The target is a bacterial DUF7660 domain-containing protein.

Target sequence: MEDIHSRSEFVRFLENFRAEFQSSDFENTTLENFLEAMQFWIEDMDGYYQNMGKPECLGEETLTWQMLVDILEAARIYE

Starting minibinder: SEEEMARLSIEGRRLLEEGKYEEAREAFIELLILKGEEDYEEIWNEYLSAQKNLKRLIDEGASEEEISRALSAIRRAEIKLMSPNIRLRRKRRR

A model of the two together, with the target as the first chain:
Amino acid sequence: MEDIHSRSEFVRFLENFRAEFQSSDFENTTLENFLEAMQFWIEDMDGYYQNMGKPECLGEETLTWQMLVDILEAARIYE
Amino acid sequence: SEEEMARLSIEGRRLLEEGKYEEAREAFIELLILKGEEDYEEIWNEYLSAQKNLKRLIDEGASEEEISRALSAIRRAEIKLMSPNIRLRRKRRR
């Protein structure tokens, strides 16, 4: 699966992400729950990228468009 | 251990790329057990179903929107499979 590499791709991702807000698999539907899940997953995300074999995503100063996608997808479902 | 989890994850993905689905299943189930996931079969089945659904949609020439939703489902399944913490159990305990 190809990573998202650009602002344009990210904007298109957001359109679909928003369209799925009403779906049953969108679990964190309040702003507070969404932000809490985002916080907790961001604390854990280096382990995720280690497991994915993506060492380029490690470190406190690294943030790519794909990482932002991952954060949002996690915030949708992570507790 | 974190190193052991990373090794299993890399091996599982390699086996999937080689089409060795039963061996990949074994590696990912072992990974999930190391993470302490009680629902490890459900998580694996979700991942496998998402991968198969994307392949089907591509083969059928599905719309860009359908493919995008299928890619999002894979990302979420990968997050459940590959995140290092016992996400569901920790959240349930809080």

All structures and binding outcomes described here are computed predictions, not measurements.

Against the target, R76H+P84S is predicted to make a worse binder than the parent sequence, the best design so far. The variant cannot be placed reliably, so only the old contacts offer clues. Binder R76, on helix 4, forms salt bridges with target E20, D25 and E73, while loop residue P84 rests against target G47 and Y48. A shorter, mostly neutral histidine probably serves that acidic patch poorly, though either change could contribute.

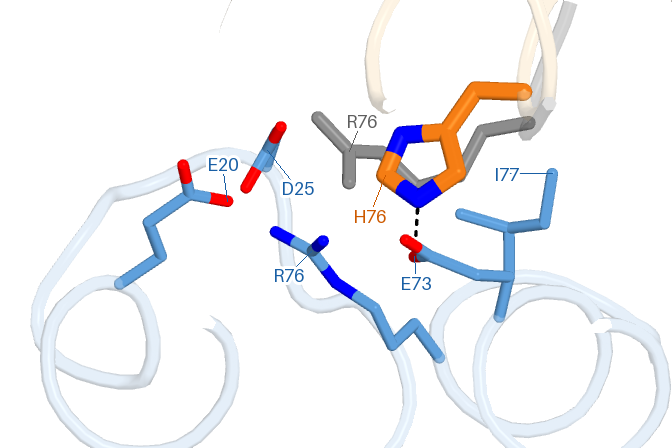
R76H beside target E20, D25, E73, R76 and I77, with the old side chain gray, the new one orange and target residues blue. The close-ups each come from a single predicted structure, whose polar contacts are dashed; the text counts only contacts that most of the models share.

Carrying S68D+R92F+R94W, the binder forms a predicted interaction that roughly matches the parent's. On helix 4, position 68 trades a hydrogen bond to target N16 for a salt bridge with target R12, while binder R75 loses its bridge to target E73. These may offset each other. Neither new aromatic in the tail settles on the target.

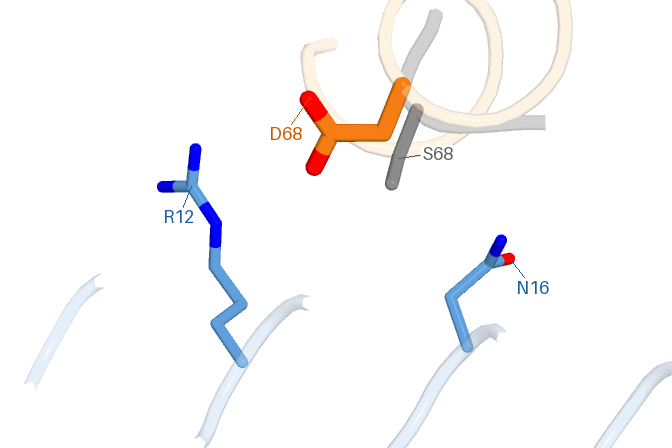
S68D with target R12 and N16.

The sequence containing P84S+K91S is predicted to bind with about unchanged tightness. Serine 84 only grazes target D44 and G47, and the tail gives up the contacts of K91 with target E36 and E79. Tolerance of P84S here points to R76H as the likelier problem in the first variant.

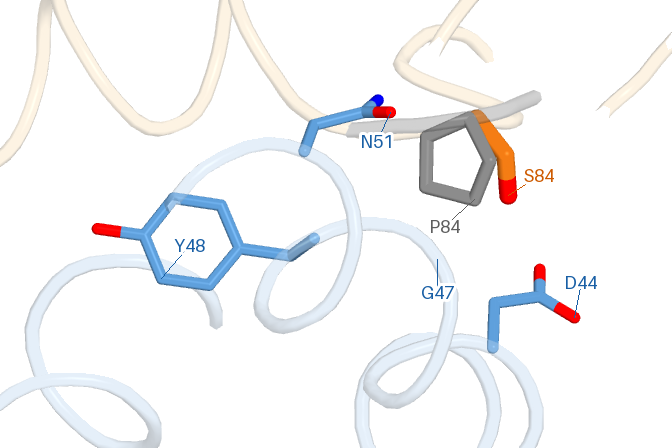
P84S with target D44, G47, Y48 and N51.

M82L makes for an essentially unchanged binder in the prediction. At the end of helix 4, leucine lies against target Y48, N51 and M52 as methionine does, and keeps the backbone hydrogen bond to N51. Either hydrophobic side chain seems to fill this site adequately.

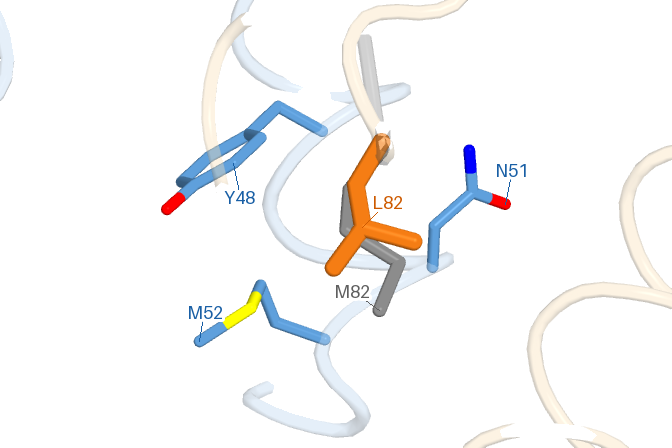
M82L with target Y48, N51 and M52.

Carrying R69K+R76W+K91R, the binder is expected to interact far more weakly than the parent, and no dependable arrangement of the complex emerges. The changes at 69, beside target E20, and at 91 in the tail conserve charge. R76W puts a bulky, neutral ring where arginine pairs with the target's acids, making it the main suspect, although it is not isolated.

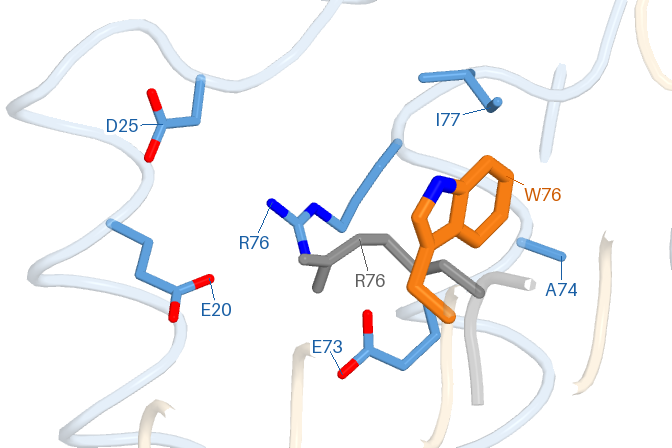
R76W with target E20, D25, E73, A74, R76 and I77.

The sequence containing R87Q+K91Q binds about as tightly as the parent in the model. Tail position 87 has no lasting contact with either side chain, and glutamine 91 drops the salt bridge to target E36. That bridge again looks dispensable, perhaps because an exposed ion pair on a flexible tail contributes little.

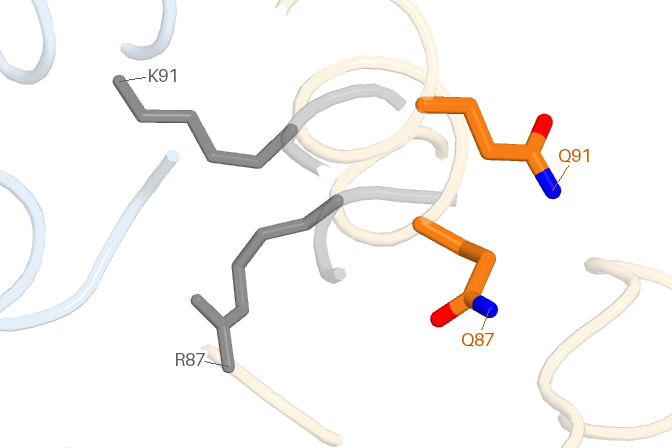
K91Q and R87Q, with the old binder laid onto the new pose and no target residue close enough to draw.

Against the target, A6V+I10L+E78D makes for a better predicted binder, and this becomes the parent sequence. On helix 1, valine 6 keeps the backbone hydrogen bond to target N51, and leucine 10 brushes target Q50 as well as N51 and G53. On helix 4, the shorter aspartate 78 stays in light contact with target Y48 and M52 but leaves M1. These small shifts do not explain the gain or single out one change.

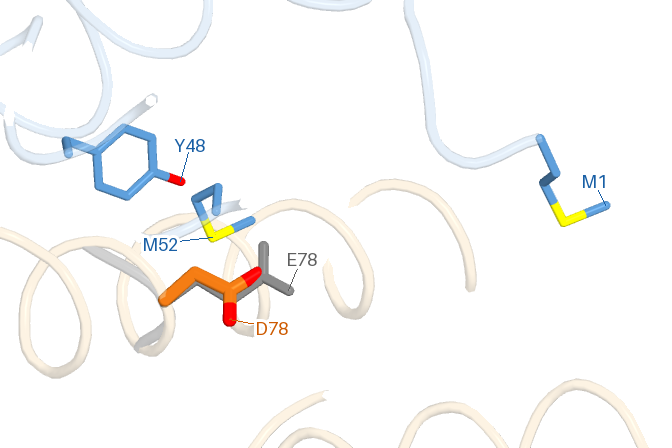
E78D with target M1, Y48 and M52.

Carrying K80F+L88G, the binder forms a weaker predicted interaction than the parent. The long K80 side chain on helix 4 lies along target I77, which phenylalanine hardly reaches, and glycine removes the contact of tail residue L88 with target Y78. Binder R76 also loses its bridge to target D25. Poorer nonpolar contact near the target's C-terminus plausibly outweighs the new salt bridges elsewhere.

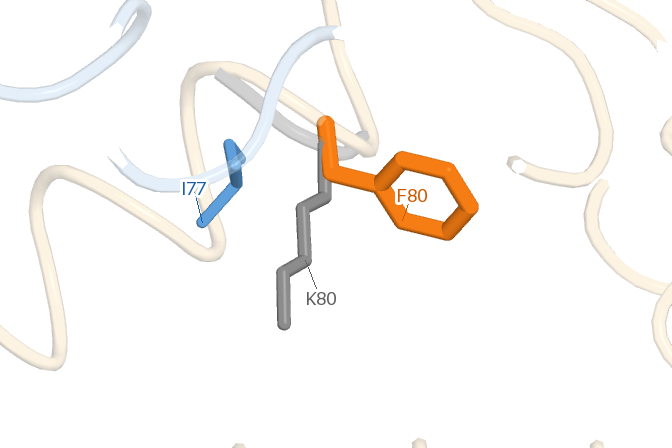
K80F with target I77.

The sequence containing S83A is predicted to bind much as the parent does. Just past helix 4, alanine gives up the serine's hydrogen bond to target W41 and only skims Y48 and N51. Since this is the sole change, that bond appears to add little.

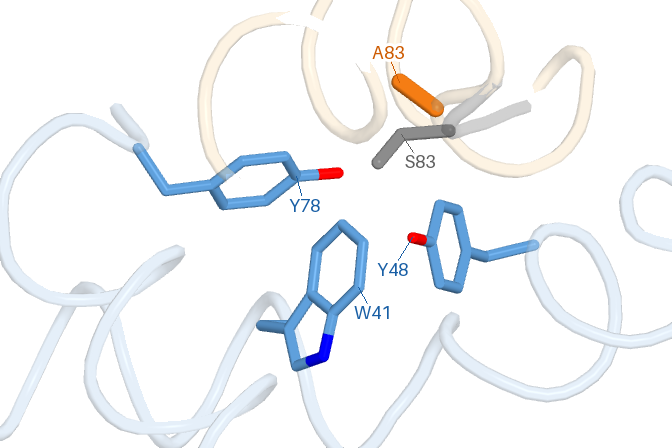
S83A with target W41, Y48 and Y78.

V6H+P84H+R94Y makes for a worse binder in the prediction. Histidine 6 hydrogen-bonds to the backbone of target Q50, replacing the bond to N51. Histidine 84 loses the proline's fit against target D44, G47 and Y48, and tyrosine 94 loses a salt bridge to target E27. Serine was tolerated at 84, so losing proline is an incomplete explanation; histidine's bulk or the other changes may matter.

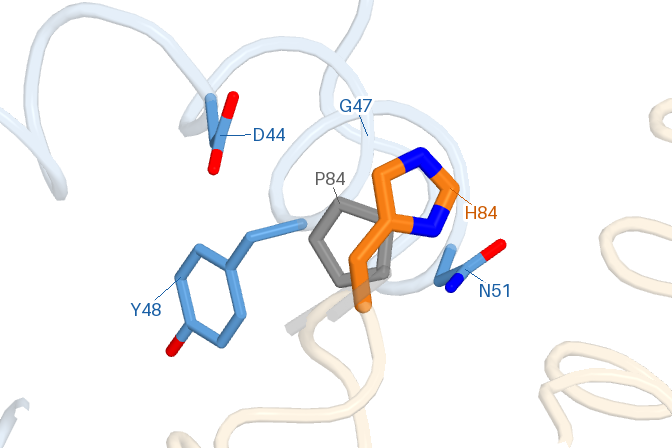
P84H with target D44, G47, Y48 and N51.

Carrying M5E, the binder forms a computed interaction on a par with the parent's. On helix 1, glutamate turns a glancing contact with target N51 into a hydrogen bond, while binder I79 and P84 slip away from target W41 and D44, respectively. An exposed hydrogen bond competes with water, which may limit its value.

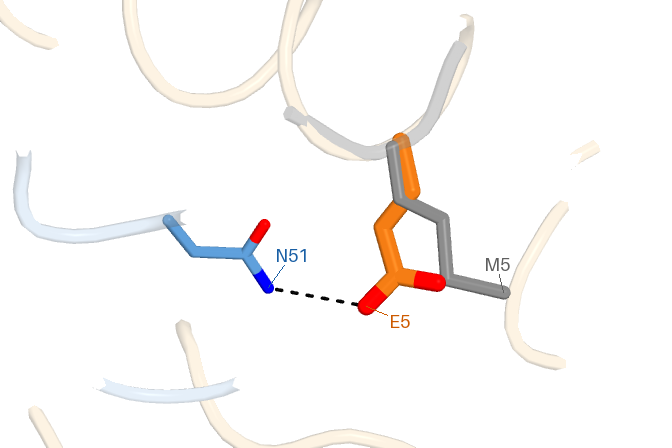
M5E with target N51.

The sequence containing R76H+R87N+R94N is predicted to bind more loosely. Histidine 76 hydrogen-bonds to target E73 and still touches target R76 and I77, but the salt bridges to E20, D25 and E73 are gone. The tail asparagines lose contacts with target Y78 and E27. Both variants with R76H fall behind, suggesting that a hydrogen bond cannot replace arginine's charge and reach.

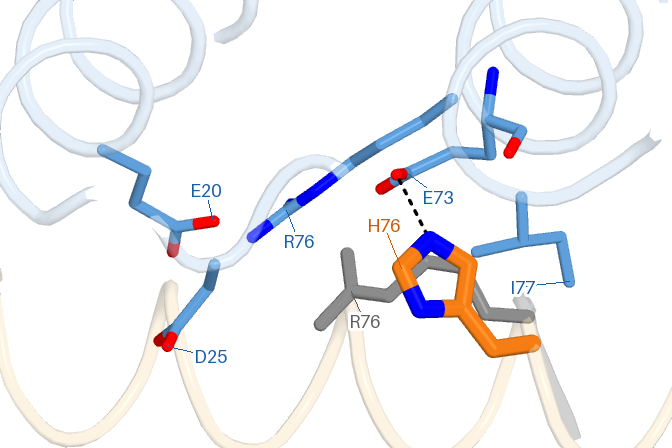
R76H with target E20, D25, E73, R76 and I77.

Against the target, I79F+M82F+S83P is expected to make a far worse binder, with no trustworthy position in the complex. In the parent, I79 nestles among target W41, Y48, E73 and A74, and M82 lies against Y48, N51 and M52. Rigid rings may overcrowd these neighboring sites, and proline may distort the exit from helix 4. The effects cannot be separated.

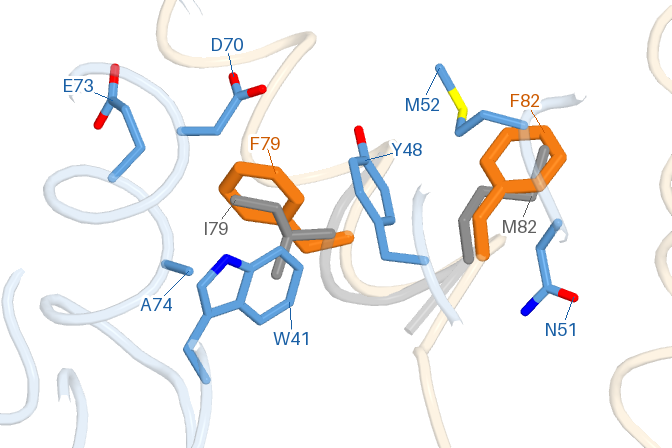
I79F and M82F with target W41, Y48, N51, M52, D70, E73 and A74.

Carrying R87E, the binder roughly matches the parent in predicted interaction strength. Glutamate loses the arginine's contact with target Y78, but binder R89 takes it up. The tail seems mobile enough to absorb even a charge reversal.

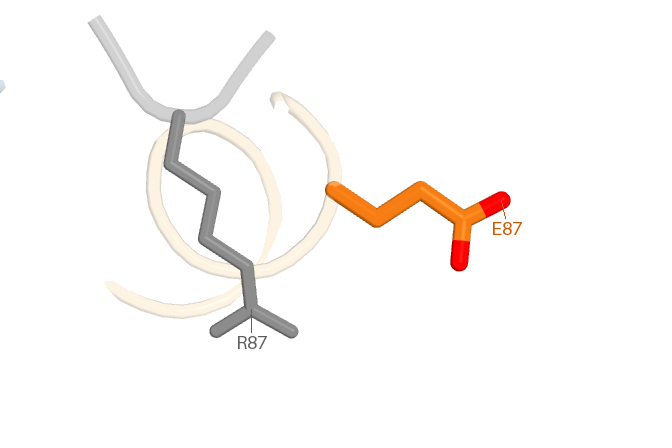
R87E, with the old binder laid onto the new pose and no target residue close enough to draw.

The sequence containing S72N+I79M binds far more loosely in the model. On helix 4, asparagine 72 touches target E73 without the serine's hydrogen bond. Methionine 79 keeps the isoleucine's neighbors and extends to target D70, while binder R75 leaves V69 and E73 to pair with D70. Either longer side chain could be disturbing the polar network around target E73.

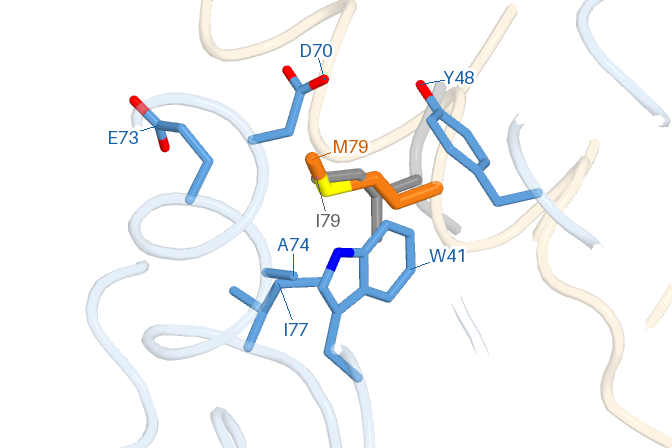
I79M with target W41, Y48, D70, E73, A74 and I77.

R75K+R76D+I86K makes for a far worse predicted binder. Aspartate 76 pairs with target R76, but gives up the bridges to the acidic patch and brings negative charge close to target E73. Lysine 75 bridges to target D70 instead of E73, and lysine 86 in the tail stays clear of the target. Binder S72 loses its hydrogen bond and I79 leaves target Y48, consistent with a broad disruption of how helix 4 sits.

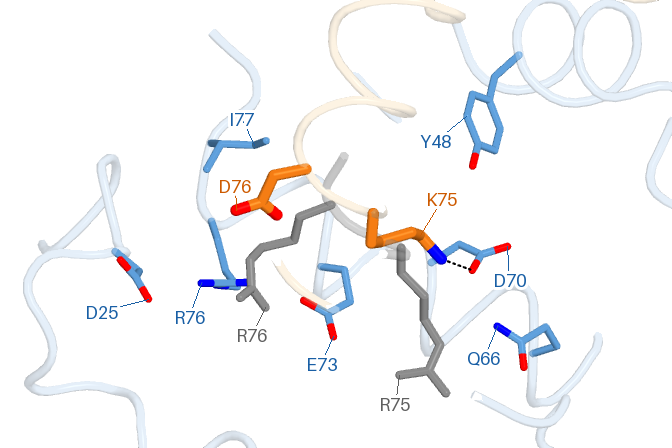
R75K and R76D with target D25, Y48, Q66, D70, E73, R76 and I77.

Carrying R13K+Q51H, the binder forms a stronger predicted interaction than the parent, and both changes are carried forward. Lysine 13 on helix 1 rests against target M52 as arginine does. Binder position 51, on helix 3, makes no persistent target contact before or after. The contacts leave the improvement unexplained.

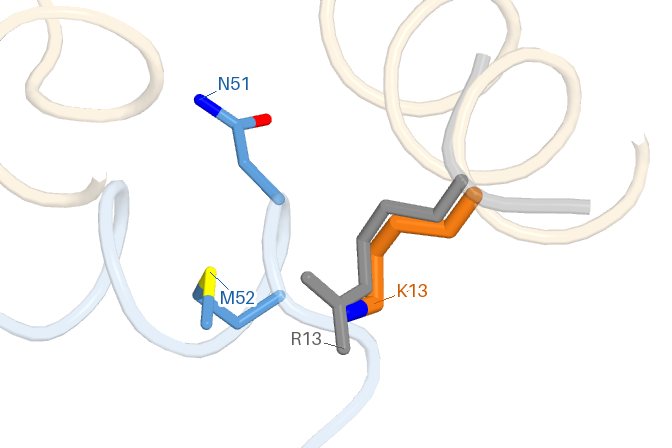
R13K with target N51 and M52.

The sequence containing S9A is predicted to bind more tightly and becomes the parent. Both side chains sit against target N51, where serine shows no hydrogen bond. Alanine may help by shedding an unused hydroxyl and stabilizing helix 1. Farther away, binder R87 gains contact with target I77 and a backbone hydrogen bond with E79, so part of the benefit could be indirect.

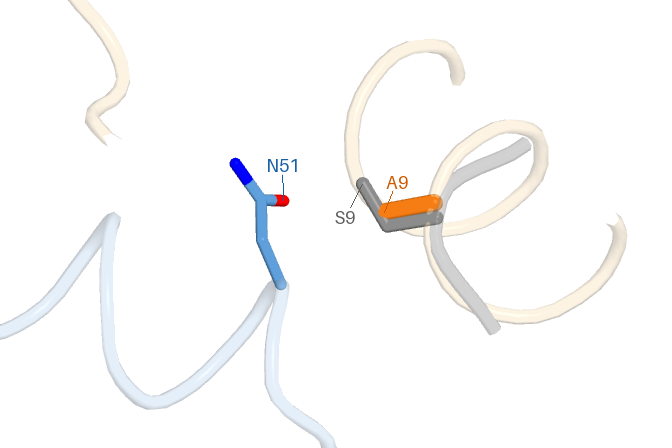
S9A with target N51.

Against the target, V6A+L10I+K13R, which restores the starting residues at these helix 1 positions, is predicted to make a far worse binder. Arginine 13 gains hydrogen bonds to the backbone of target N51 and M52, but alanine 6 loses the bond to N51 and isoleucine 10 withdraws from Q50, M52 and G53. Contacts of binder R69, N85 and R87 also fall away. The parent's trio seems to seat this helix better, though no one member can be credited.

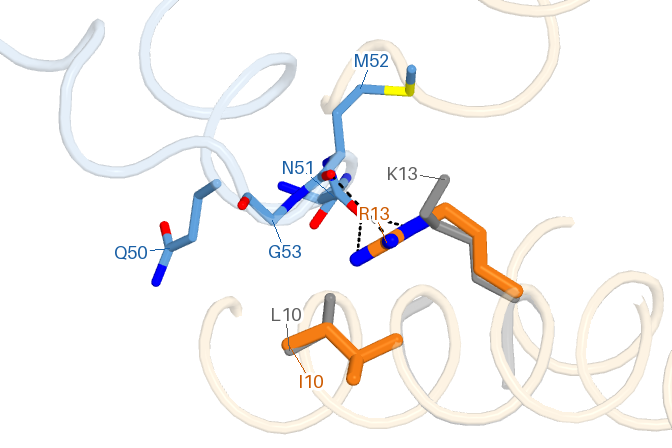
K13R and L10I with target Q50, N51, M52 and G53.

The best design overall carries A6V+S9A+I10L+R13K+Q51H+E78D. It is predicted to bind far better than the starting sequence, with a confidently modelled interface.

Final sequence: SEEEMVRLALEGKRLLEEGKYEEAREAFIELLILKGEEDYEEIWNEYLSAHKNLKRLIDEGASEEEISRALSAIRRADIKLMSPNIRLRRKRRR

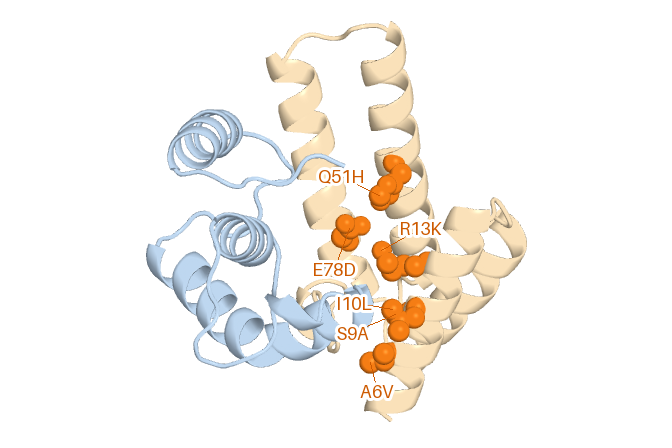
The whole final complex, with the target pale blue, the binder pale orange and side chains that differ from the start as orange spheres.

The predictions favor a binder whose helix 4 meets the target's acidic patch with long, positive side chains. Binder R76 reaches target E20, D25 and E73 despite the nearby target R76, while binder R75 and the small hydroxyl of S72 also engage E73. Every variant with histidine, tryptophan or aspartate at 76 fares worse, though always in company with other changes.

Beside that network, the predictions favor aliphatic contact: isoleucine at 79 against target W41, Y48 and A74, methionine or leucine at 82 against Y48, N51 and M52, and the lysine chain at 80 along I77. Aromatic rings at these positions, and the pairing of S72N with I79M, are best avoided.

On helix 1, the favored set is V6, A9, L10 and K13, facing target Q50 through G53, with a small nonpolar side chain at 9 as the only individually demonstrated gain. D78 and H51 belong to improved binders without evidence of their separate effects. Positions 5, 68, 83, 87 and 91 accept substitution with little predicted consequence, and an added hydrogen bond or salt bridge at the rim is not by itself a sign of a better design.